The site on ketosteroid isomerase posed a mixed chemical problem: a binder had to cover exposed hydrophobic side chains while also accommodating the arginines and open loop backbone around them. The starting point was a 79-residue helical minibinder.

Target sequence: MRKLLLAAAIALTTFATFSLAQPAVAAETGPAAEEQAIRGIHERMAGLVQARDAGAIKQLYAGDAVLMAPGEKAVVGNEAIGARWARQFGLQDLKFSLRTEQLIVSASGDLAHDRGTYDFAATLRQSPINDTGKYVLVWQKIDGQWKIIADIFNSDPAPAAK

Starting binder: NSEERAAIRAQIEILQELRSAAARLLQELYREALRVIVSKDKNVGRKEAKVDALEALIDAVREAIEILEEAIEELKKQL

Modelled complex:
């Protein structure tokens, strides 16, 4: 028991010391690290929607990002995209999630293709409503931060009768 | 008898097609409701009226789906 705790403490100390010695540019490279960063943003996005934090959601998008929703003209710019998110925050019981099916980071490490499914649910007045479908997000690393530059989604058809 | 069961299965198929069409309409109403909600229409009264009408249609289509599902289930019991 005591020897295992000391080994864990030494390993954590060595890891922390090693991390501080590495150059900042070299610490966060490689496709696997970039994929983990983008997956972390997915988790934050779900939390920001639940917190109804349109300002923080806006910051996930690049300043000139484009959102392409079904039946709508393209929404251009992160200010307009954030405002569009905010207009949904009057709905009750709001839930949102993304599920990645494919995430590919470019060889240069500054662009990513992110494809998957989404689930949106809310209560409109007294009526439950939902929208489930598929998305593509294009990410660009801008000033060391991953930002969405293009966001397109559309609904799946209703499930077949049983 | 086998003729009676075949007729019941044909009726079930028709009702399943109607239920599927109603489900597609319901999804369209969900999308239209969400589109109205995110629209920039600053006329609150007009926006509220659209939402109320869409909710009423949603409720009616959901009720129709329930009726179709009950009818399908009752027919399946005869097989």
């Amino acid at each position: 028991m005591r020897k295992l705790l000391l080994a864990a403490a030494i390993a954590l100390t060595t890891f922390a010391t090693f991390s501080l010695a590495q150059p900042a540019v070299a610490a966060e490279t490689g496709p696997a690290a970039e994929e983990q960063a983008i997956r972390g943003i997915h988790e934050r996005m779900a939390g920001l929607v639940q917190a109804r934090d349109a300002g923080a959601i806006k910051q996930l998008y690049a300043g000139d990002a484009v959102l392409m929703a079904p039946g709508e003209k393209a929404v251009v710019g992160n200010e307009a995209i954030g405002a569009r998110w905010a207009r949904q925050f009057g709905l009750q019981d709001l839930k949102f999630s993304l599920r990645t099916e494919q995430l590919i980071v470019s060889a240069s490490g500054d662009l990513a293709h992110d494809r998957g499914t989404y689930d949106f649910a809310a209560t409109l007045r007294q009526s439950p409503i939902n929208d489930t479908g598929k998305y593509v997000l294009v990410w660009q690393k801008i000033d060391g931060q991953w930002k969405i530059i293009a966001d397109i989604f559309n609904s799946d058809p209703a499930p077949a009768a049983k | 008898n086998s003729e009676e069961r075949a007729a019941i299965r044909a009726q079930i198929e028709i009702l399943q097609e109607l239920r599927s069409a109603a489900a597609r309409l319901l999804q369209e109403l969900y999308r239209e409701a969400l589109r109205v909600i995110v629209s920039k229409d600053k006329n609150v009264g007009r926006k509220e009226a659209k939402v109320d009408a869409l909710e009423a249609l949603i409720d009616a289509v959901r009720e129709a789906i329930e009726i179709l599902e009950e009818a399908i289930e009752e027919l399946k019991k005869q097989l």

All structures and all shifts in binding described here came from computation, and none was checked by experiment.

The first design made two substitutions in the binder, Ala23→Arg and Glu48→Asp, and was predicted to leave binding about the same. On helix 1, Arg23 reached target Ala160, where alanine had only grazed Ala158 and Pro159. On helix 2, the shorter Asp48 preserved the salt bridge to target Arg125. The starting binder remained the current lead.

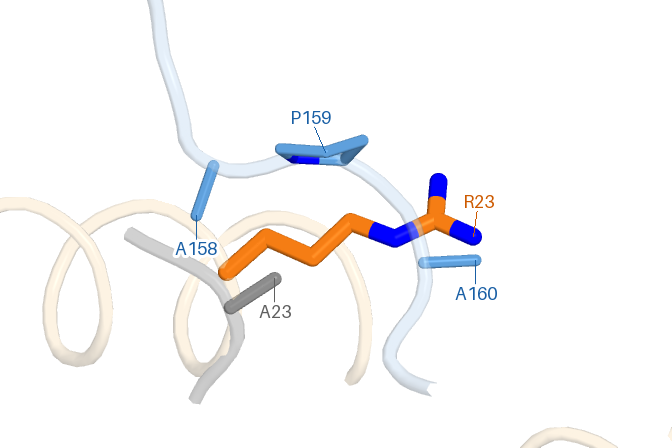
Ala23→Arg beside target Ala158, Pro159 and Ala160, with the old side chain in gray, the new one in orange and target residues in blue. Each close-up shows one of several predicted models, with close polar atoms joined by dashes; the description keeps to bonds found in a majority of the models.

Leu34→Ala, Arg35→Leu and Glu48→Met together were predicted to weaken binding greatly. No reliable pose emerged, so only the old contacts offered clues. Leu34 on helix 1 had rested against target Phe120 and Ile129, and Glu48 had paired with target Arg125, whereas Arg35 had hardly met the target. Losing hydrophobic cover and a charge pair at once was a plausible cause.

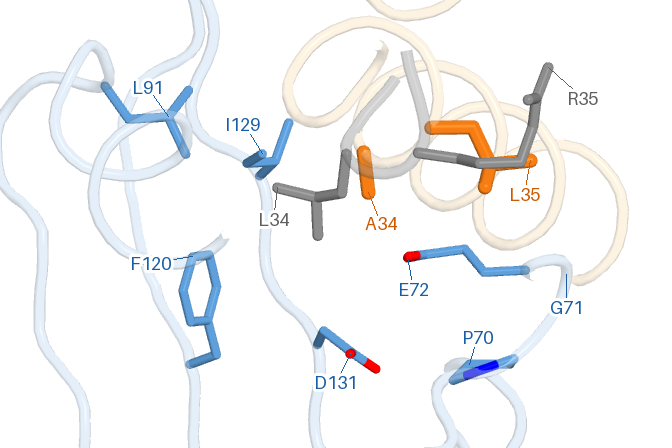
Leu34→Ala and Arg35→Leu, with target residues including Gly71, Glu72, Phe120 and Ile129.

In the binder's loop, Ser39→Asp and Lys40→Asp were predicted to strengthen binding, and this design became the current lead. Position 40 still lay against target Arg87 and position 39 still skimmed it, so the likely benefit was electrostatic: negative charge had replaced positive beside an arginine. Elsewhere, binder Ile37 gained contact with target Leu124, and binder Arg62 hydrogen-bonded to the backbone of target Pro128.

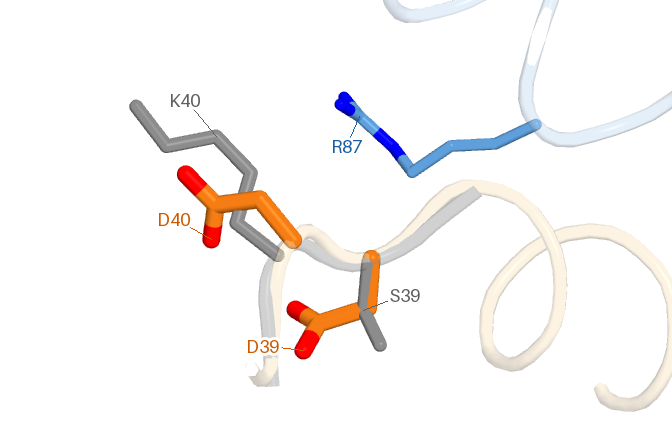
Ser39→Asp and Lys40→Asp next to target Arg87.

Pairing Glu48→Tyr with Glu55→Asn on helix 2 was predicted to weaken binding, and neither was kept. Tyrosine gave up both the salt bridge and a backbone hydrogen bond to target Arg125. Asn55 retained a hydrogen bond to target Ser127 but lost those to the backbone of Gln126 and Ser127. Either loss could have mattered.

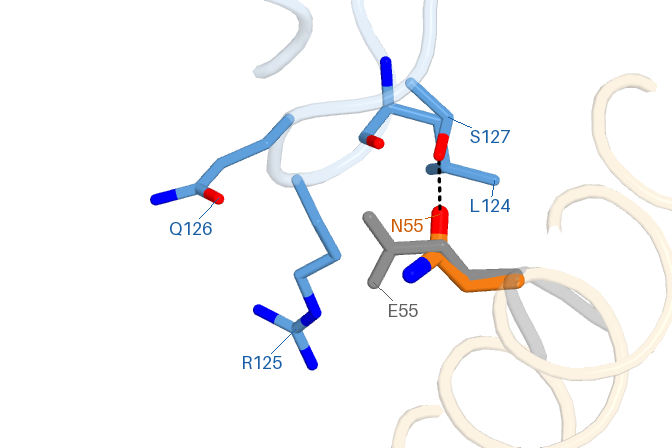
Glu55→Asn with target Leu124, Arg125, Gln126 and Ser127.

A design carrying Tyr30→Lys and Glu48→Lys was predicted to weaken binding and was set aside. Tyr30 on helix 1 had covered target Ile129 and Asn130; lysine kept the Ile129 contact and hydrogen-bonded to the Pro128 backbone. Lys48 put a positive charge beside target Arg125, turning an attraction into a probable repulsion, although its share of the outcome was not isolated.

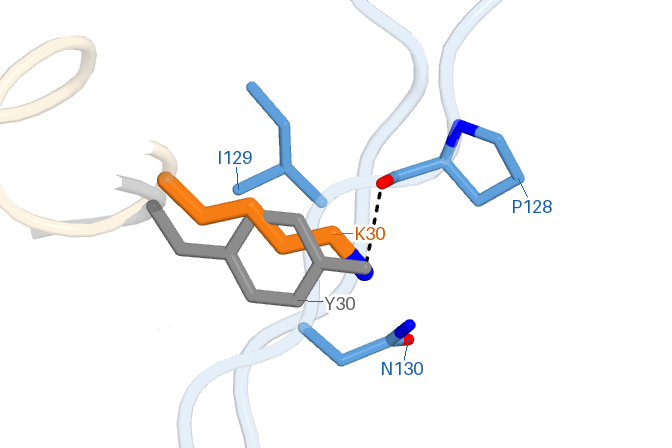
Tyr30→Lys near target Pro128, Ile129 and Asn130.

Little change in binding was predicted for Ser20→Asn, Asp40→Glu and Arg62→Tyr, so the current lead stood. Asn20 met target Ala160 and hydrogen-bonded to the Ala161 backbone, while Glu40 formed a salt bridge with target Arg87. Tyr62, however, let go of target Pro128, and binder Asp59 lost its hydrogen bond to target Ser127. Gains and losses may have cancelled.

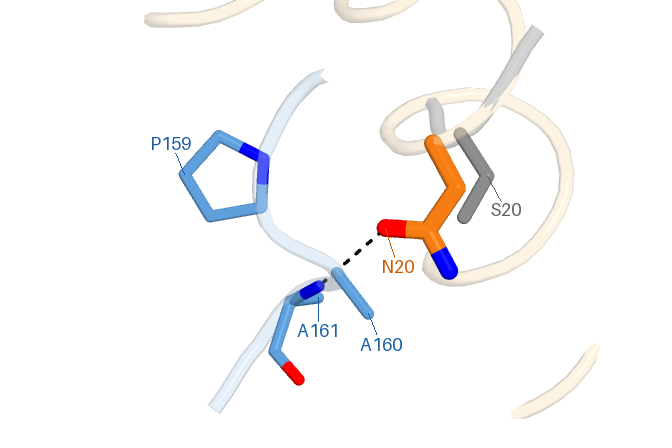
Ser20→Asn alongside target Pro159, Ala160 and Ala161.

Glu48→Asp returned with Val51→Ile, a combination predicted to strengthen binding, and both entered the current lead. Asp48 held the salt bridge to target Arg125, and Ile51 sat against target Leu124 and Arg125 as valine had. Because Asp48 had brought no evident gain in the first design, isoleucine's extra carbon may have helped by filling this patch more fully, but it was never tested alone.

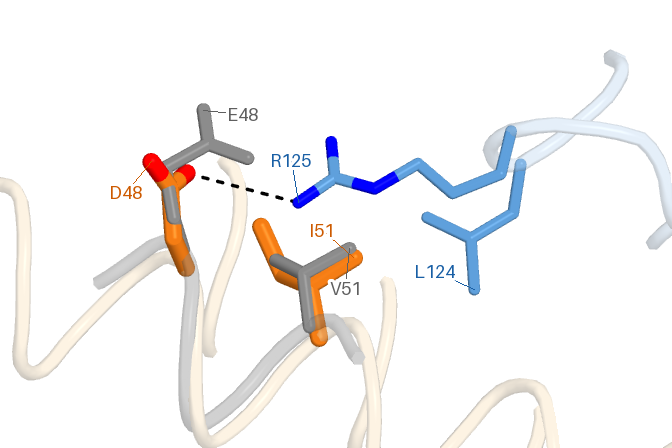
Val51→Ile and Glu48→Asp with target Leu124 and Arg125.

Asp39→Phe with Glu55→Arg was predicted to weaken binding, and the pair was dropped. Arg55 still touched target Arg125 but made none of glutamate's hydrogen bonds to Gln126 and Ser127. A carboxylate can accept hydrogen bonds from backbone NH groups, which an arginine side chain cannot. Phe39 stayed at the fringe of target Arg87, removing a nearby negative charge.

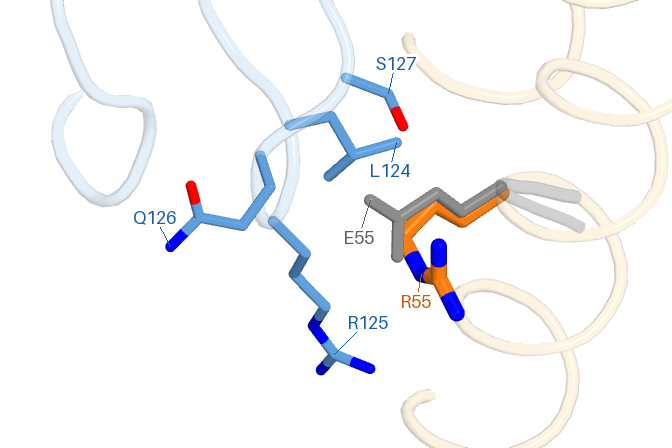
Glu55→Arg beside the target stretch from Leu124 to Ser127.

Two helix 1 substitutions, Arg19→Leu and Arg31→Leu, were predicted to weaken binding and were not retained. Leu19 kept the contact with target Ala161. Leu31 settled against target Asp131 and Ser155, more contact than arginine had made, while binder Leu34 lost touch with Asp131. These contacts did not clearly explain the result.

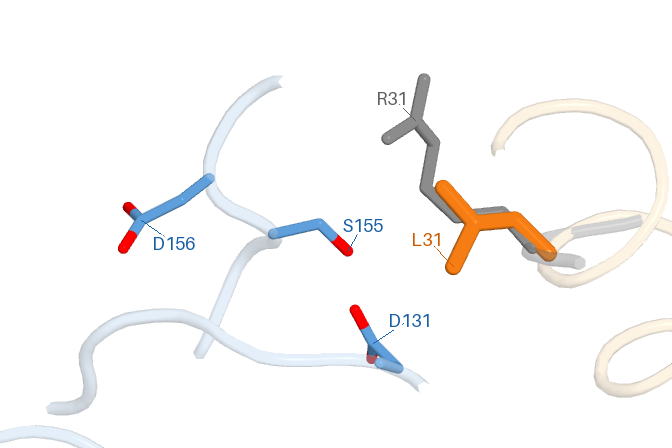
Arg31→Leu with target Asp131, Ser155 and Asp156.

The design with Ser20→Asn, Ile37→Val and Asp59→Lys was predicted to strengthen binding and became the current lead. Where serine had only brushed target Ala161, Asn20 again hydrogen-bonded to its backbone and lay against Ala160. The smaller Val37 kept target Leu91 but lost Gln88 and Leu124, and Lys59 gave up the hydrogen bond to target Ser127. Asn20 supplied the visible gain in contact, though credit could not be divided among the three.

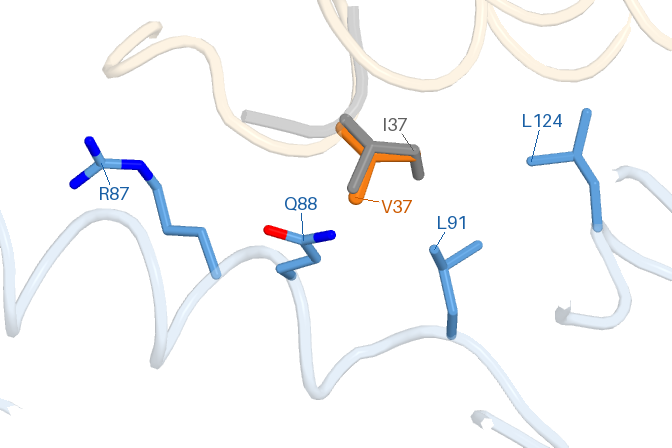
Ile37→Val among target Arg87, Gln88, Leu91 and Leu124.

With Arg19→Glu and Asp39→Glu, predicted binding was essentially unchanged, and neither was adopted. Glu19 lost a hydrogen bond to the backbone of target Pro159 but stayed against Ala161, and Glu39 remained marginal to target Arg87. New contacts from binder Gln27 to target Asp156 and Pro157 may have compensated.

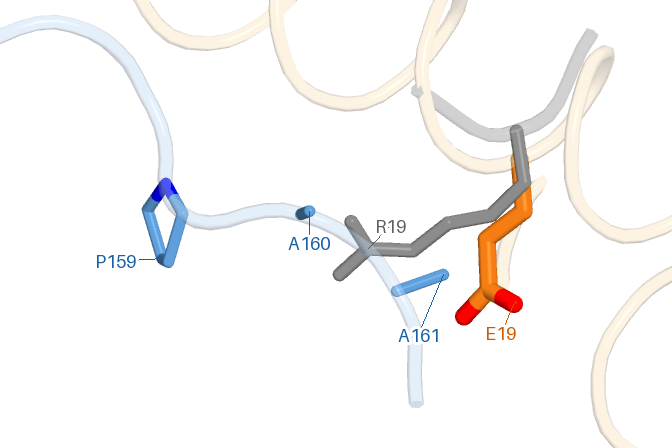
Arg19→Glu near target Pro159, Ala160 and Ala161.

Combining Tyr30→Ile and Ile58→Arg was predicted to weaken binding, leaving the current lead in place. Ile30 held target Ile129 but not Asn130. Arg58 on helix 2 brought a charge near target Leu124 and Ile129 without finding a partner, and binder Glu55 lost its hydrogen bond to the backbone of target Ser127. Disturbance of that neighbouring network was one possible cause.

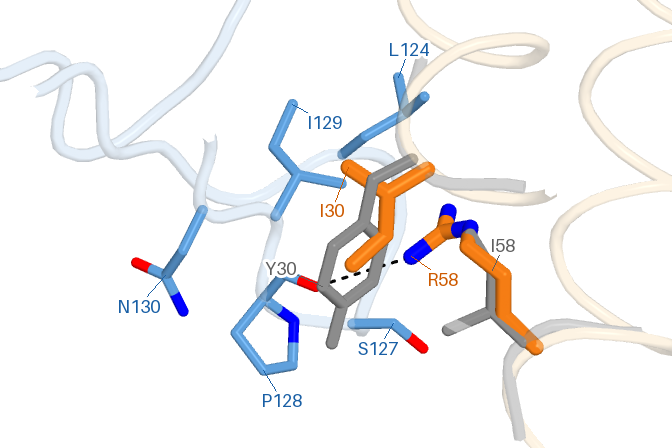
Tyr30→Ile and Ile58→Arg with target Leu124 and Ser127 through Asn130.

Ile14→Ala and Tyr30→Thr were predicted to leave binding much as it was and were not carried forward. Position 14 made no lasting target contact before or after. Thr30, like isoleucine, kept target Ile129 and lost Asn130, while binder Gln27 gained contacts with target Asp156 and Pro157. The aromatic ring thus seemed dispensable, casting more suspicion on Arg58 in the preceding design.

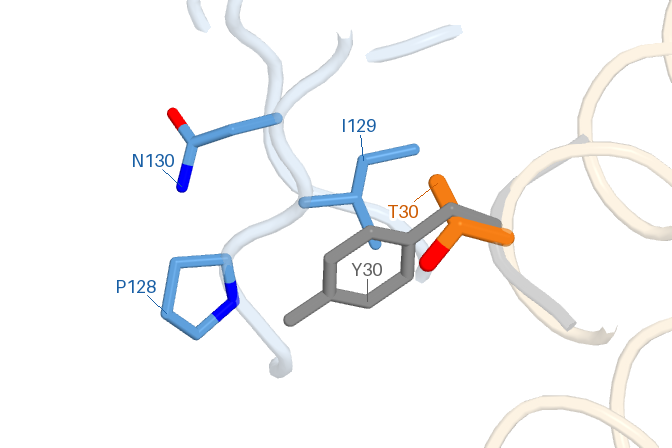
Tyr30→Thr beside target Pro128, Ile129 and Asn130.

For Gln27→Arg with Glu55→Asp, the prediction was similar binding, so the current lead was kept. Arg27 replaced glancing contacts with a hydrogen bond to the backbone of target Asp156 and contact with Ala158. Unlike asparagine or arginine, Asp55 preserved the hydrogen bonds to the backbone of target Gln126 and Ser127, suggesting that the carboxylate mattered more than side-chain length.

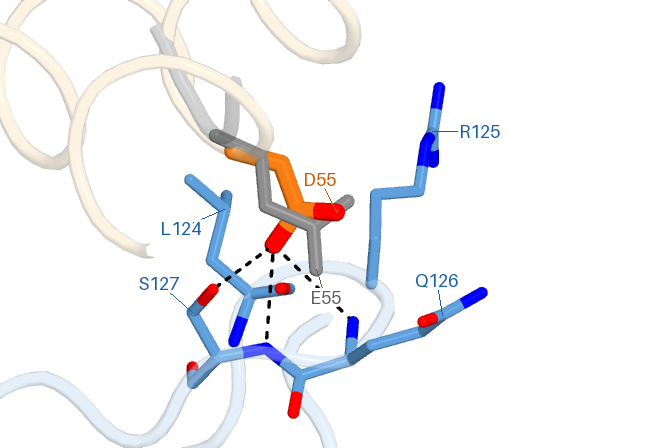
Glu55→Asp with target Leu124, Arg125, Gln126 and Ser127.

Arg31→Leu, Arg35→Val and Lys77→Ala made no appreciable difference to predicted binding and were left out. Leu31 lost a hydrogen bond to target Ser155, Val35 moved against target Gly71 and Glu72, and position 77 stayed off the interface. Leucine at 31 was tolerated here, hinting that its earlier setback involved Leu19 or the surrounding sequence.

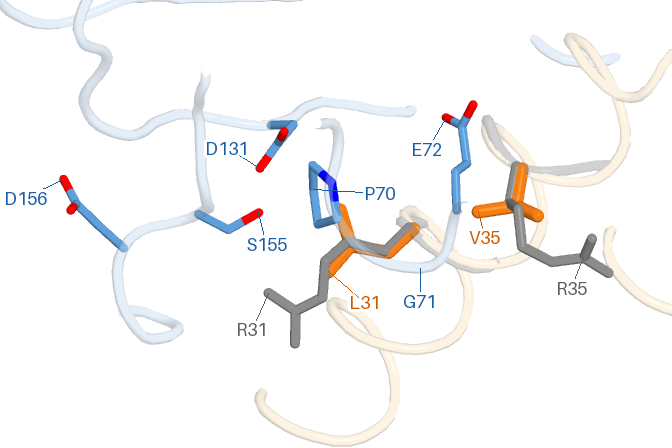
Arg31→Leu and Arg35→Val, with target residues including Gly71, Glu72, Asp131 and Ser155.

The best design overall carried Ser20→Asn, Ile37→Val, Ser39→Asp, Lys40→Asp, Glu48→Asp, Val51→Ile and Asp59→Lys. Together these were predicted to strengthen binding greatly over the start, with a confidently modelled interface.

Final binder: NSEERAAIRAQIEILQELRNAAARLLQELYREALRVVVDDDKNVGRKDAKIDALEALIKAVREAIEILEEAIEELKKQL

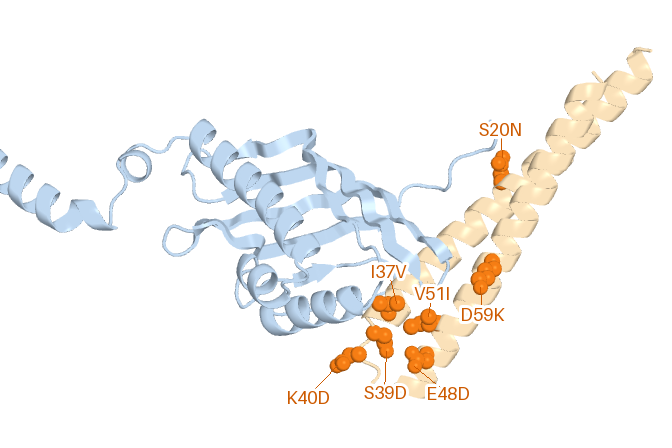
The final complex, with the target in pale blue, the binder in pale orange and the substituted side chains as orange spheres.

The predictions favored acidic side chains facing the target's arginines: binder Asp48 and Asp52 at target Arg125, and an acidic loop with Asp40 at target Arg87. They also favored a carboxylate of either length at binder position 55, hydrogen-bonded to target Gln126 and Ser127. Hydrophobic contact came from binder Leu34 on target Phe120 and Ile129, Ile51 on target Leu124, Val37 on target Leu91, and Val38 on target Arg84 and Gln88. At the edges, binder Asn20 and Arg62 offered hydrogen bonds to target backbone, while positions 19, 27, 30 and 31 tolerated some variation.

The changes to avoid, each seen only alongside other substitutions, were removing the acid at binder position 48 or 55, shrinking Leu34 to alanine, and placing arginine at 58.